Engineer: The target is a DUF4440 domain-containing protein from Halomonas, possibly just one domain of it, and the binder is a 75-residue minibinder.

The target sequence is MSPRASESRRPLFRLFSLRSDNADELFFVNDTDETLAHVAAFTGGFITADDDALSLEGANLVYHDVCPGEGVKVEAFDGYYDLDYVFQLSFEVACGQGTWRILTRAQKGSIAAQELLWDDGSPGRHVNASLRSG

The starting binder is MLREEVERRAARQGAPPREIRTPDATFLAFEDDEDGPRLFYLRPERIAFRLPPGASLEEVERLAERLGAALAARR

Where does it sit?

Analyst: On a site made mostly of strands, including the target's Phe16, Leu18 and Phe27 and the stretch from Leu61 to Lys73. All structures and outcomes here are computed predictions, with nothing measured by experiment.

Engineer: Each design alters the current lead, initially the starting binder. What about F49I, L63W and R66K?

Analyst: The binder's Phe49, in strand 4, rests against the target's Phe16 and Phe27. In helix 2, Leu63 meets target Phe27, while Arg66 lies against target Leu18 and forms a salt bridge with Glu25. The predicted effect is strongly negative, and no reliable pose emerges. Removing one aromatic ring and adding a bulkier one nearby may spoil the hydrophobic fit, though no substitution is isolated.

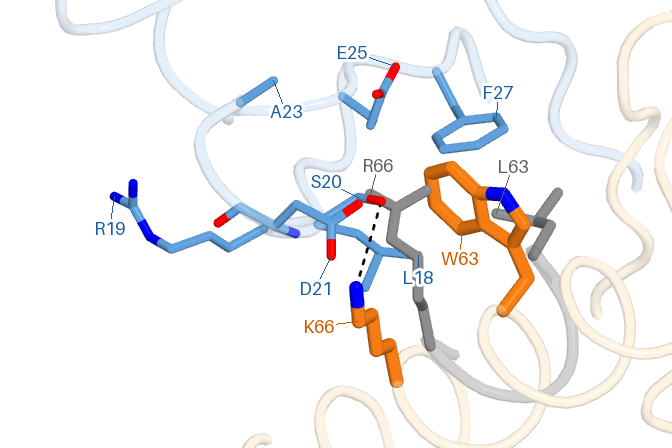
R66K and L63W near target Leu18, Glu25 and Phe27, with old side chains gray, new ones orange and target residues blue. Only one of the repeated predictions is pictured each time, with dashes for its possible hydrogen bonds; the text goes by what most predictions agree on, which may be fewer bonds.

Engineer: How do R38Y and A48Q fare?

Analyst: Arg38, in strand 3, makes a salt bridge with target Glu70. Ala48, in strand 4, touches that glutamate and has backbone hydrogen bonds to target Gly69 and Gly71. The pair is predicted to be harmful, leaving the binder's placement uncertain. Tyrosine lacks arginine's positive charge, which is one plausible cause.

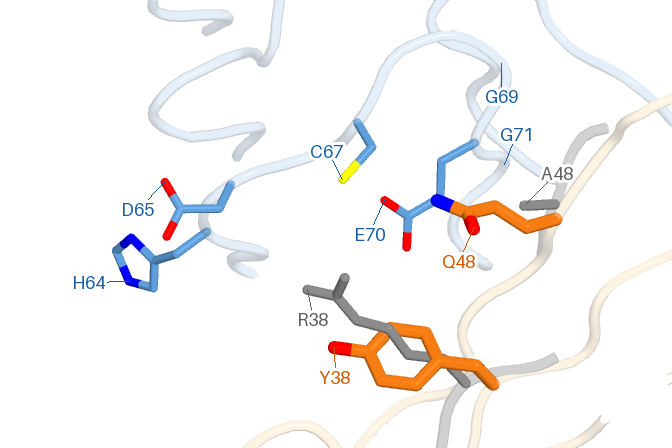
A48Q and R38Y beside target Gly69, Glu70 and Gly71.

Engineer: And R50W with L63I?

Analyst: Leu63 contacts target Phe27. Arg50, in strand 4, lies against the target's Tyr63, Glu70 and Val72, forms a salt bridge with Glu70, and hydrogen-bonds to the backbone of His64 and Asp65. Its own backbone pairs with target Gly71 and Lys73. This design is predicted to destabilize the complex severely, and has no dependable pose. Tryptophan probably cannot replace arginine's charge and spread of hydrogen-bond donors.

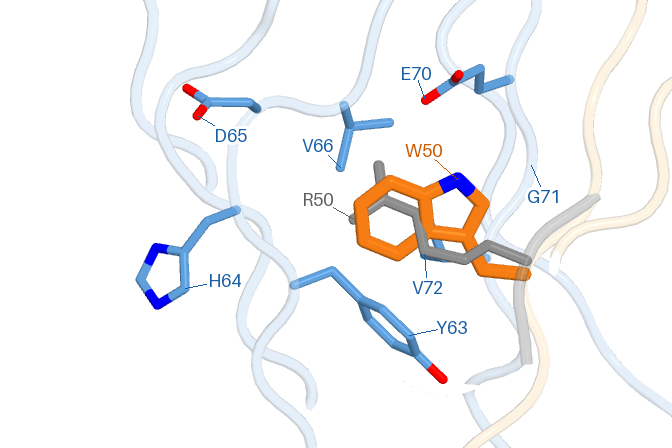
R50W among target Tyr63, His64, Asp65, Glu70 and Val72.

Engineer: What happens with A48L, R50E and R74F?

Analyst: Ala48 and Arg50 pair with the target strand around Gly71, and Arg74, in helix 2, grazes target Phe16 and Ser17. The combination is predicted to be highly deleterious. Its pose is unresolved, but a glutamate at position 50 would plausibly repel target Glu70.

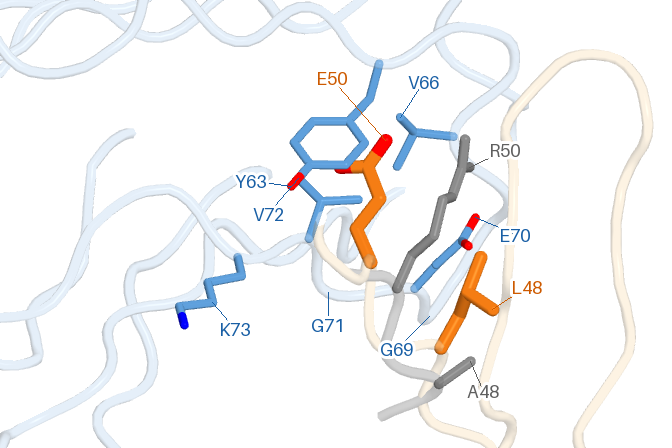
R50E and A48L, with the variant laid onto the earlier design's pose, near target Tyr63, Glu70 and Gly71.

Engineer: Take R38L, I47V and A48I.

Analyst: Arg38 and Ala48 both meet target Glu70, and Ile47, in a loop, brushes target Gly69. The predicted effect is very negative, with no trustworthy binding arrangement. Two greasy side chains would now neighbor an acidic group deprived of a charged partner, which may explain it.

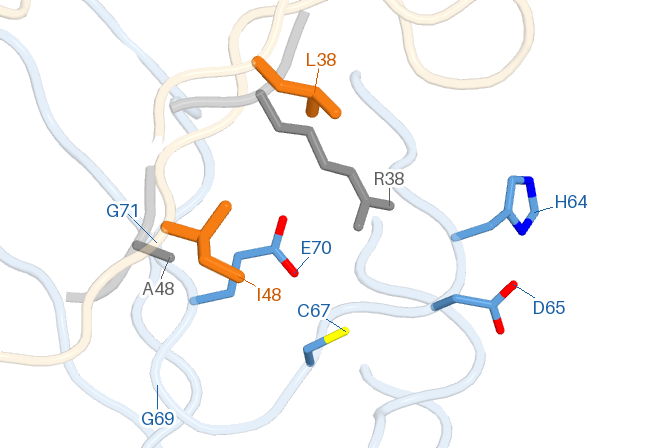
A48I and R38L near target Cys67, Gly69 and Glu70.

Engineer: What do E5D and L51F do?

Analyst: Glu5, in helix 1, only skims target Cys67, and Leu51, in strand 4, leans on target Lys73. Together they are predicted to be neutral. Asp5 has no stable contact, while Phe51 keeps Lys73 and reaches target Phe27. However, binder Leu63 trades Phe27 for target Glu25, and Ala48 loses its packing against Glu70, so gains and losses may cancel.

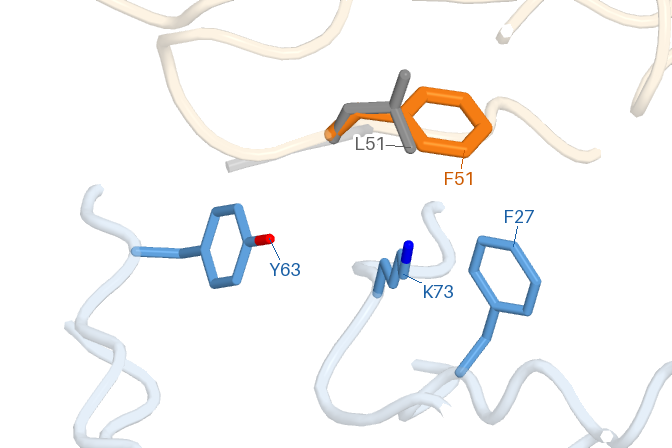
L51F with target Phe27, Tyr63 and Lys73.

Engineer: How about I47A and A48R?

Analyst: Ile47 has its faint contact with target Gly69, and Ala48 its backbone bonds to Gly69 and Gly71 and its touch on Glu70. These are predicted to be harmless but bring no gain. Ala47 makes no lasting contact. Arg48 lies against target Cys67 and Glu70, keeping the Gly71 bond but not the Gly69 one. Position 48 can apparently hold a long side chain, so size alone is unlikely to explain the earlier results there.

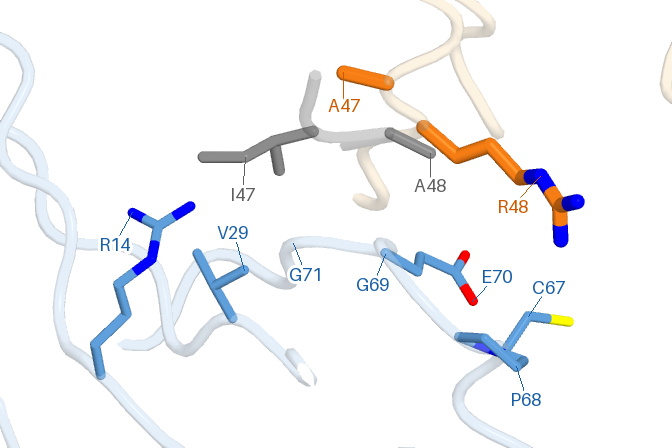
A48R and I47A near target Cys67, Gly69, Glu70 and Gly71.

Engineer: And M1F, R46S and R50T together?

Analyst: Met1 has no regular target partner, loop residue Arg46 grazes target Gly69, and Arg50 holds its network around target Glu70. The set is predicted to be very harmful, and the binder cannot be placed reliably. Threonine suits strands, but is uncharged and probably too short to reach the target backbone at His64 and Asp65.

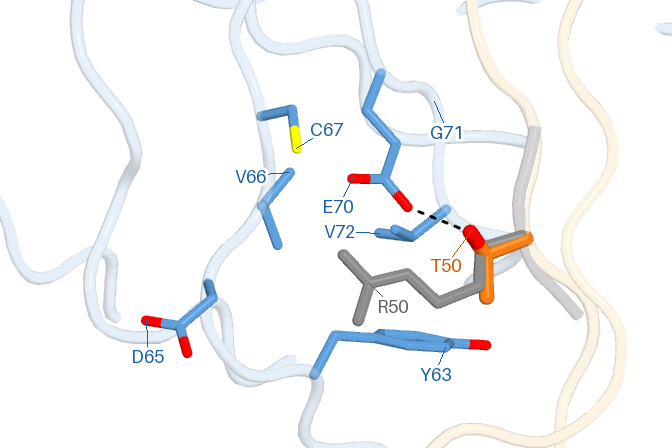
R50T near target Tyr63, Asp65, Glu70 and Val72.

Engineer: What comes of I47P with E65A?

Analyst: Ile47 brushes target Gly69, and Glu65, in helix 2, has no consistent target contact. The predicted effect is neutral, so the current lead stays. Pro47 still only brushes Gly69, and Ala65 remains uninvolved. Binder Arg38 gains a hydrogen bond to the backbone of target Asp65 while Ala48 loses its bond to Gly69, perhaps an even trade.

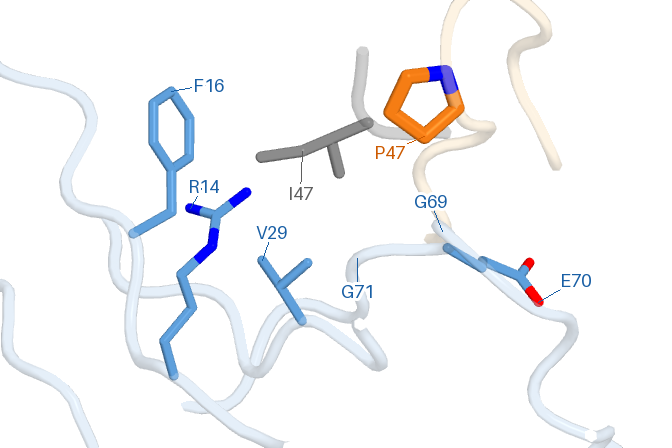
I47P near target Phe16, Val29 and Gly69.

Engineer: Consider I47L and A70L.

Analyst: Ile47 is at the fringe by target Gly69, and Ala70, in helix 2, just reaches target Leu18. This design is also predicted to be neutral. Leu47 makes glancing contacts with the target's Arg14, Val29 and Gly69, and Leu70 settles against target Phe16. That hydrophobic match is reasonable, but may be too peripheral to matter.

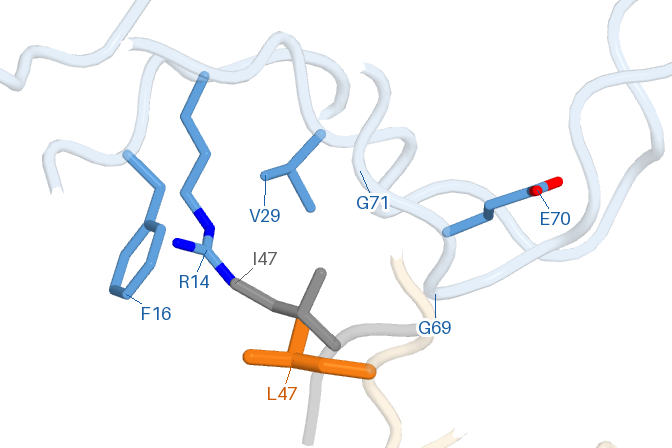
I47L near target Arg14, Val29 and Gly69.

Engineer: What about F49M and P52Y?

Analyst: Phe49 sits against target Phe16 and Phe27, and Pro52, in the loop after strand 4, against target Leu61 and Lys73. The substitutions are predicted to destabilize the complex, and no firm pose results. Methionine gives up the flat ring, and tyrosine replaces a compact, rigid residue with a bulky one; either could be responsible.

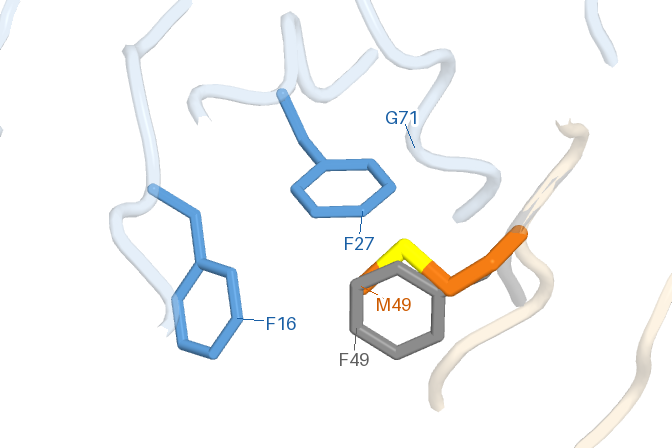
F49M with target Phe16, Phe27 and Gly71.

Engineer: How does I47P do alongside L57P?

Analyst: Ile47 lightly touches target Gly69, while Leu57, in helix 2, has no steady partner on the target. The pair is predicted to be strongly beneficial and becomes the current lead. Pro47 now sits snugly against Gly69, and Pro57 stays out of contact. Binder Ala48 loses its Gly69 bond and Leu67 its contact with target Phe16, so the contacts do not explain the gain. Prolines may stiffen the binder in a suitable shape, but since I47P was neutral with E65A, it cannot take the credit alone.

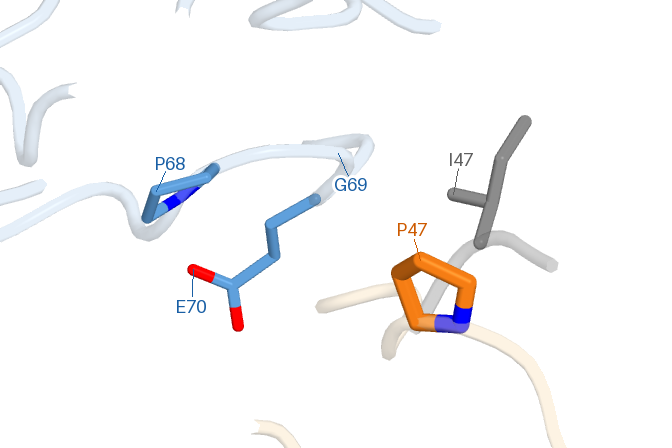
I47P, with the old binder laid onto the new pose, beside target Pro68, Gly69 and Glu70.

Engineer: On that background, what do E5I, R50Y and P52W do?

Analyst: Glu5 now has no stable contact, Arg50 retains its network around target Glu70, and Pro52 meets target Leu61 and Lys73. The predicted effect is sharply negative, with no credible pose. As with tryptophan, glutamate and threonine at position 50, losing the positive charge and hydrogen bonds is a likely cause, although the bulky Trp52 may contribute.

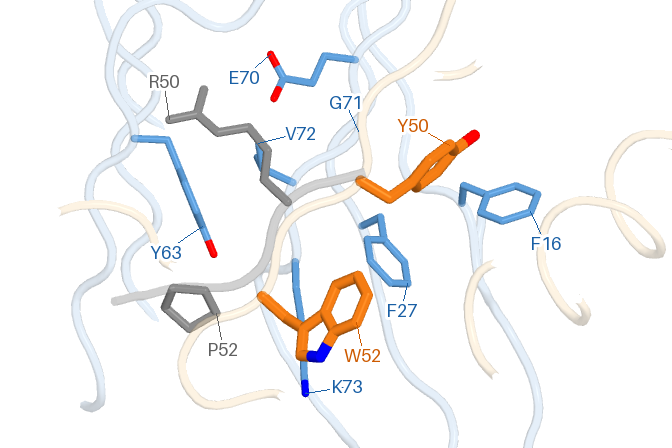
R50Y and P52W near target Tyr63, Glu70, Val72 and Lys73.

Engineer: And D35E with R43G?

Analyst: Both are in loops, where Asp35 grazes target Tyr63 and Arg43 has no persistent contact. They are predicted to be helpful, and this design takes over as the current lead. Neither new residue holds a steady contact, but binder Leu2 now meets target Glu70, and Leu67 regains target Phe16. The effect is probably indirect, perhaps through loop shape.

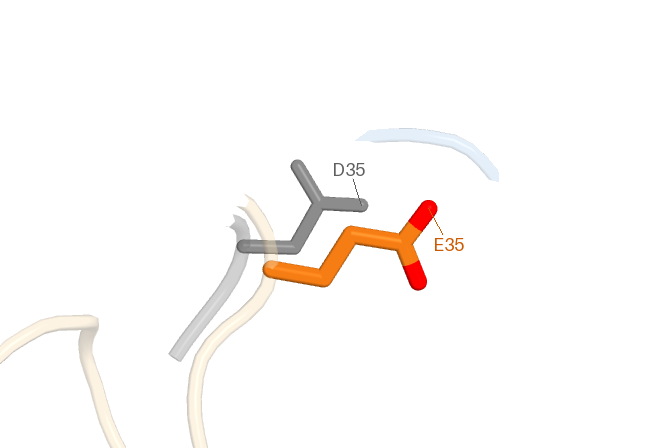
D35E, with no target residue close enough to be drawn.

Engineer: What about Q13V, P17V and F30Y?

Analyst: Gln13 is in helix 1, Pro17 in a loop and Phe30 in strand 2, and none consistently touches the target. The trio is predicted to stabilize the complex and is carried forward. The new residues also lack steady contacts. However, binder Arg9 now lies against target Cys67 and forms a salt bridge with Glu70, as Leu2 lets go of both, and Glu35 hydrogen-bonds to the backbone of target His64. A small repositioning may give the acidic Glu70 a better-suited neighbor.

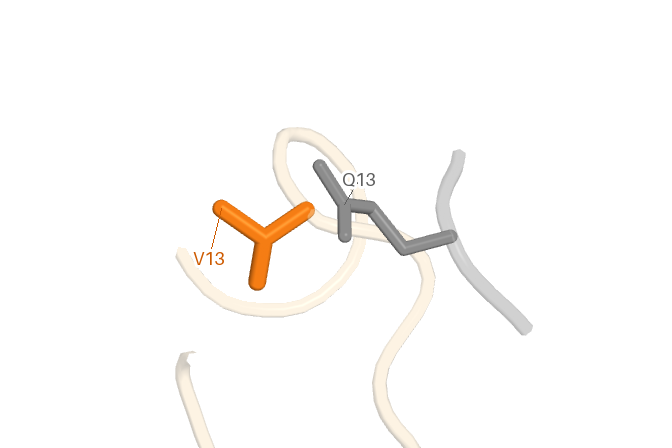
Q13V, with the old binder laid onto the new pose and no target residue close enough to be drawn.

Engineer: How do R9M, E35Q and R38V fare?

Analyst: Arg9 and Arg38 each form a salt bridge with target Glu70, and Arg9 also touches Cys67. Glu35 rests against target His64 and hydrogen-bonds to it, backbone included. This combination is predicted to be deleterious. Met9 loses steady contact, Gln35 touches His64 without the hydrogen bonds, and Val38 hardly reaches Glu70. The lost polar interactions probably account for it, though their shares are unknown.

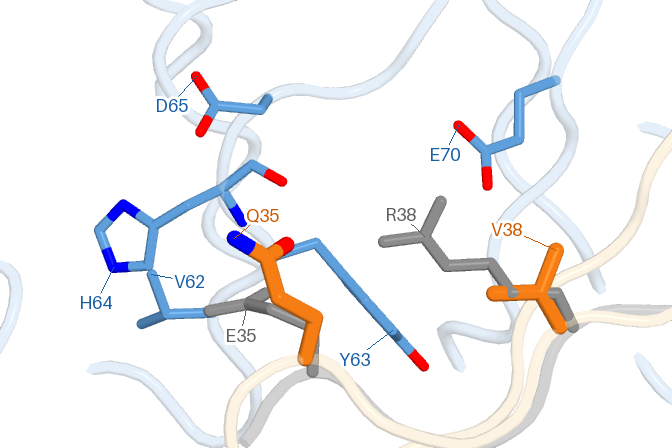
E35Q and R38V near target Tyr63, His64, Asp65 and Glu70.

Engineer: Which design is best overall?

Analyst: The one carrying Q13V, P17V, F30Y, D35E, R43G, I47P and L57P. Relative to the start, it is predicted to stabilize the complex greatly, and its interface is modelled with confidence.

Its sequence is MLREEVERRAARVGAPVREIRTPDATFLAYEDDEEGPRLFYLGPERPAFRLPPGASPEEVERLAERLGAALAARR

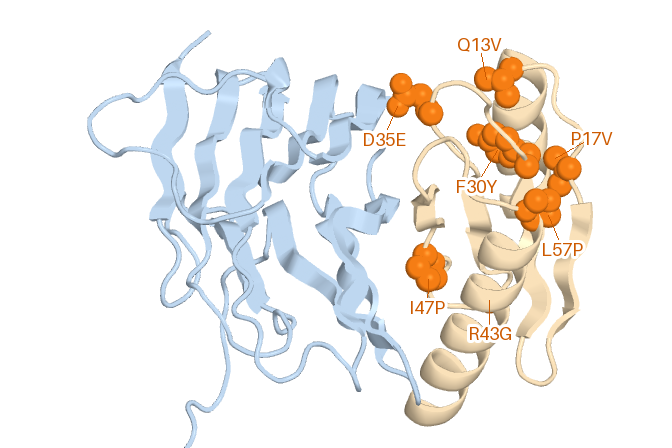
The whole final complex, with the target pale blue, the binder pale orange and side chains that differ from the start as orange spheres.

Engineer: What does this target want from a binder?

Analyst: The predictions favor a binder strand, through positions 48 to 50, whose backbone pairs with target Gly71 and Lys73. They favor arginines around target Glu70, above all Arg50, supported by Arg38 and Arg9, and a hydrogen-bonding Glu35 at target His64. Binder Phe49, Leu63 and Leu67 supply hydrophobic cover for the target's Phe16, Leu18 and Phe27, with Arg66 pairing with Glu25 alongside. Leu51 and the compact Pro52 lie against target Lys73.

Positions 47, 48, 51 and 70 tolerate some variety, and the predicted gains come from substitutions at or beyond the interface's edge, including the prolines at 47 and 57. The predictions argue against uncharged or acidic replacements for the arginines near Glu70, removing the ring at 49, and large aromatics at 52 or 63, though each appears only alongside other substitutions.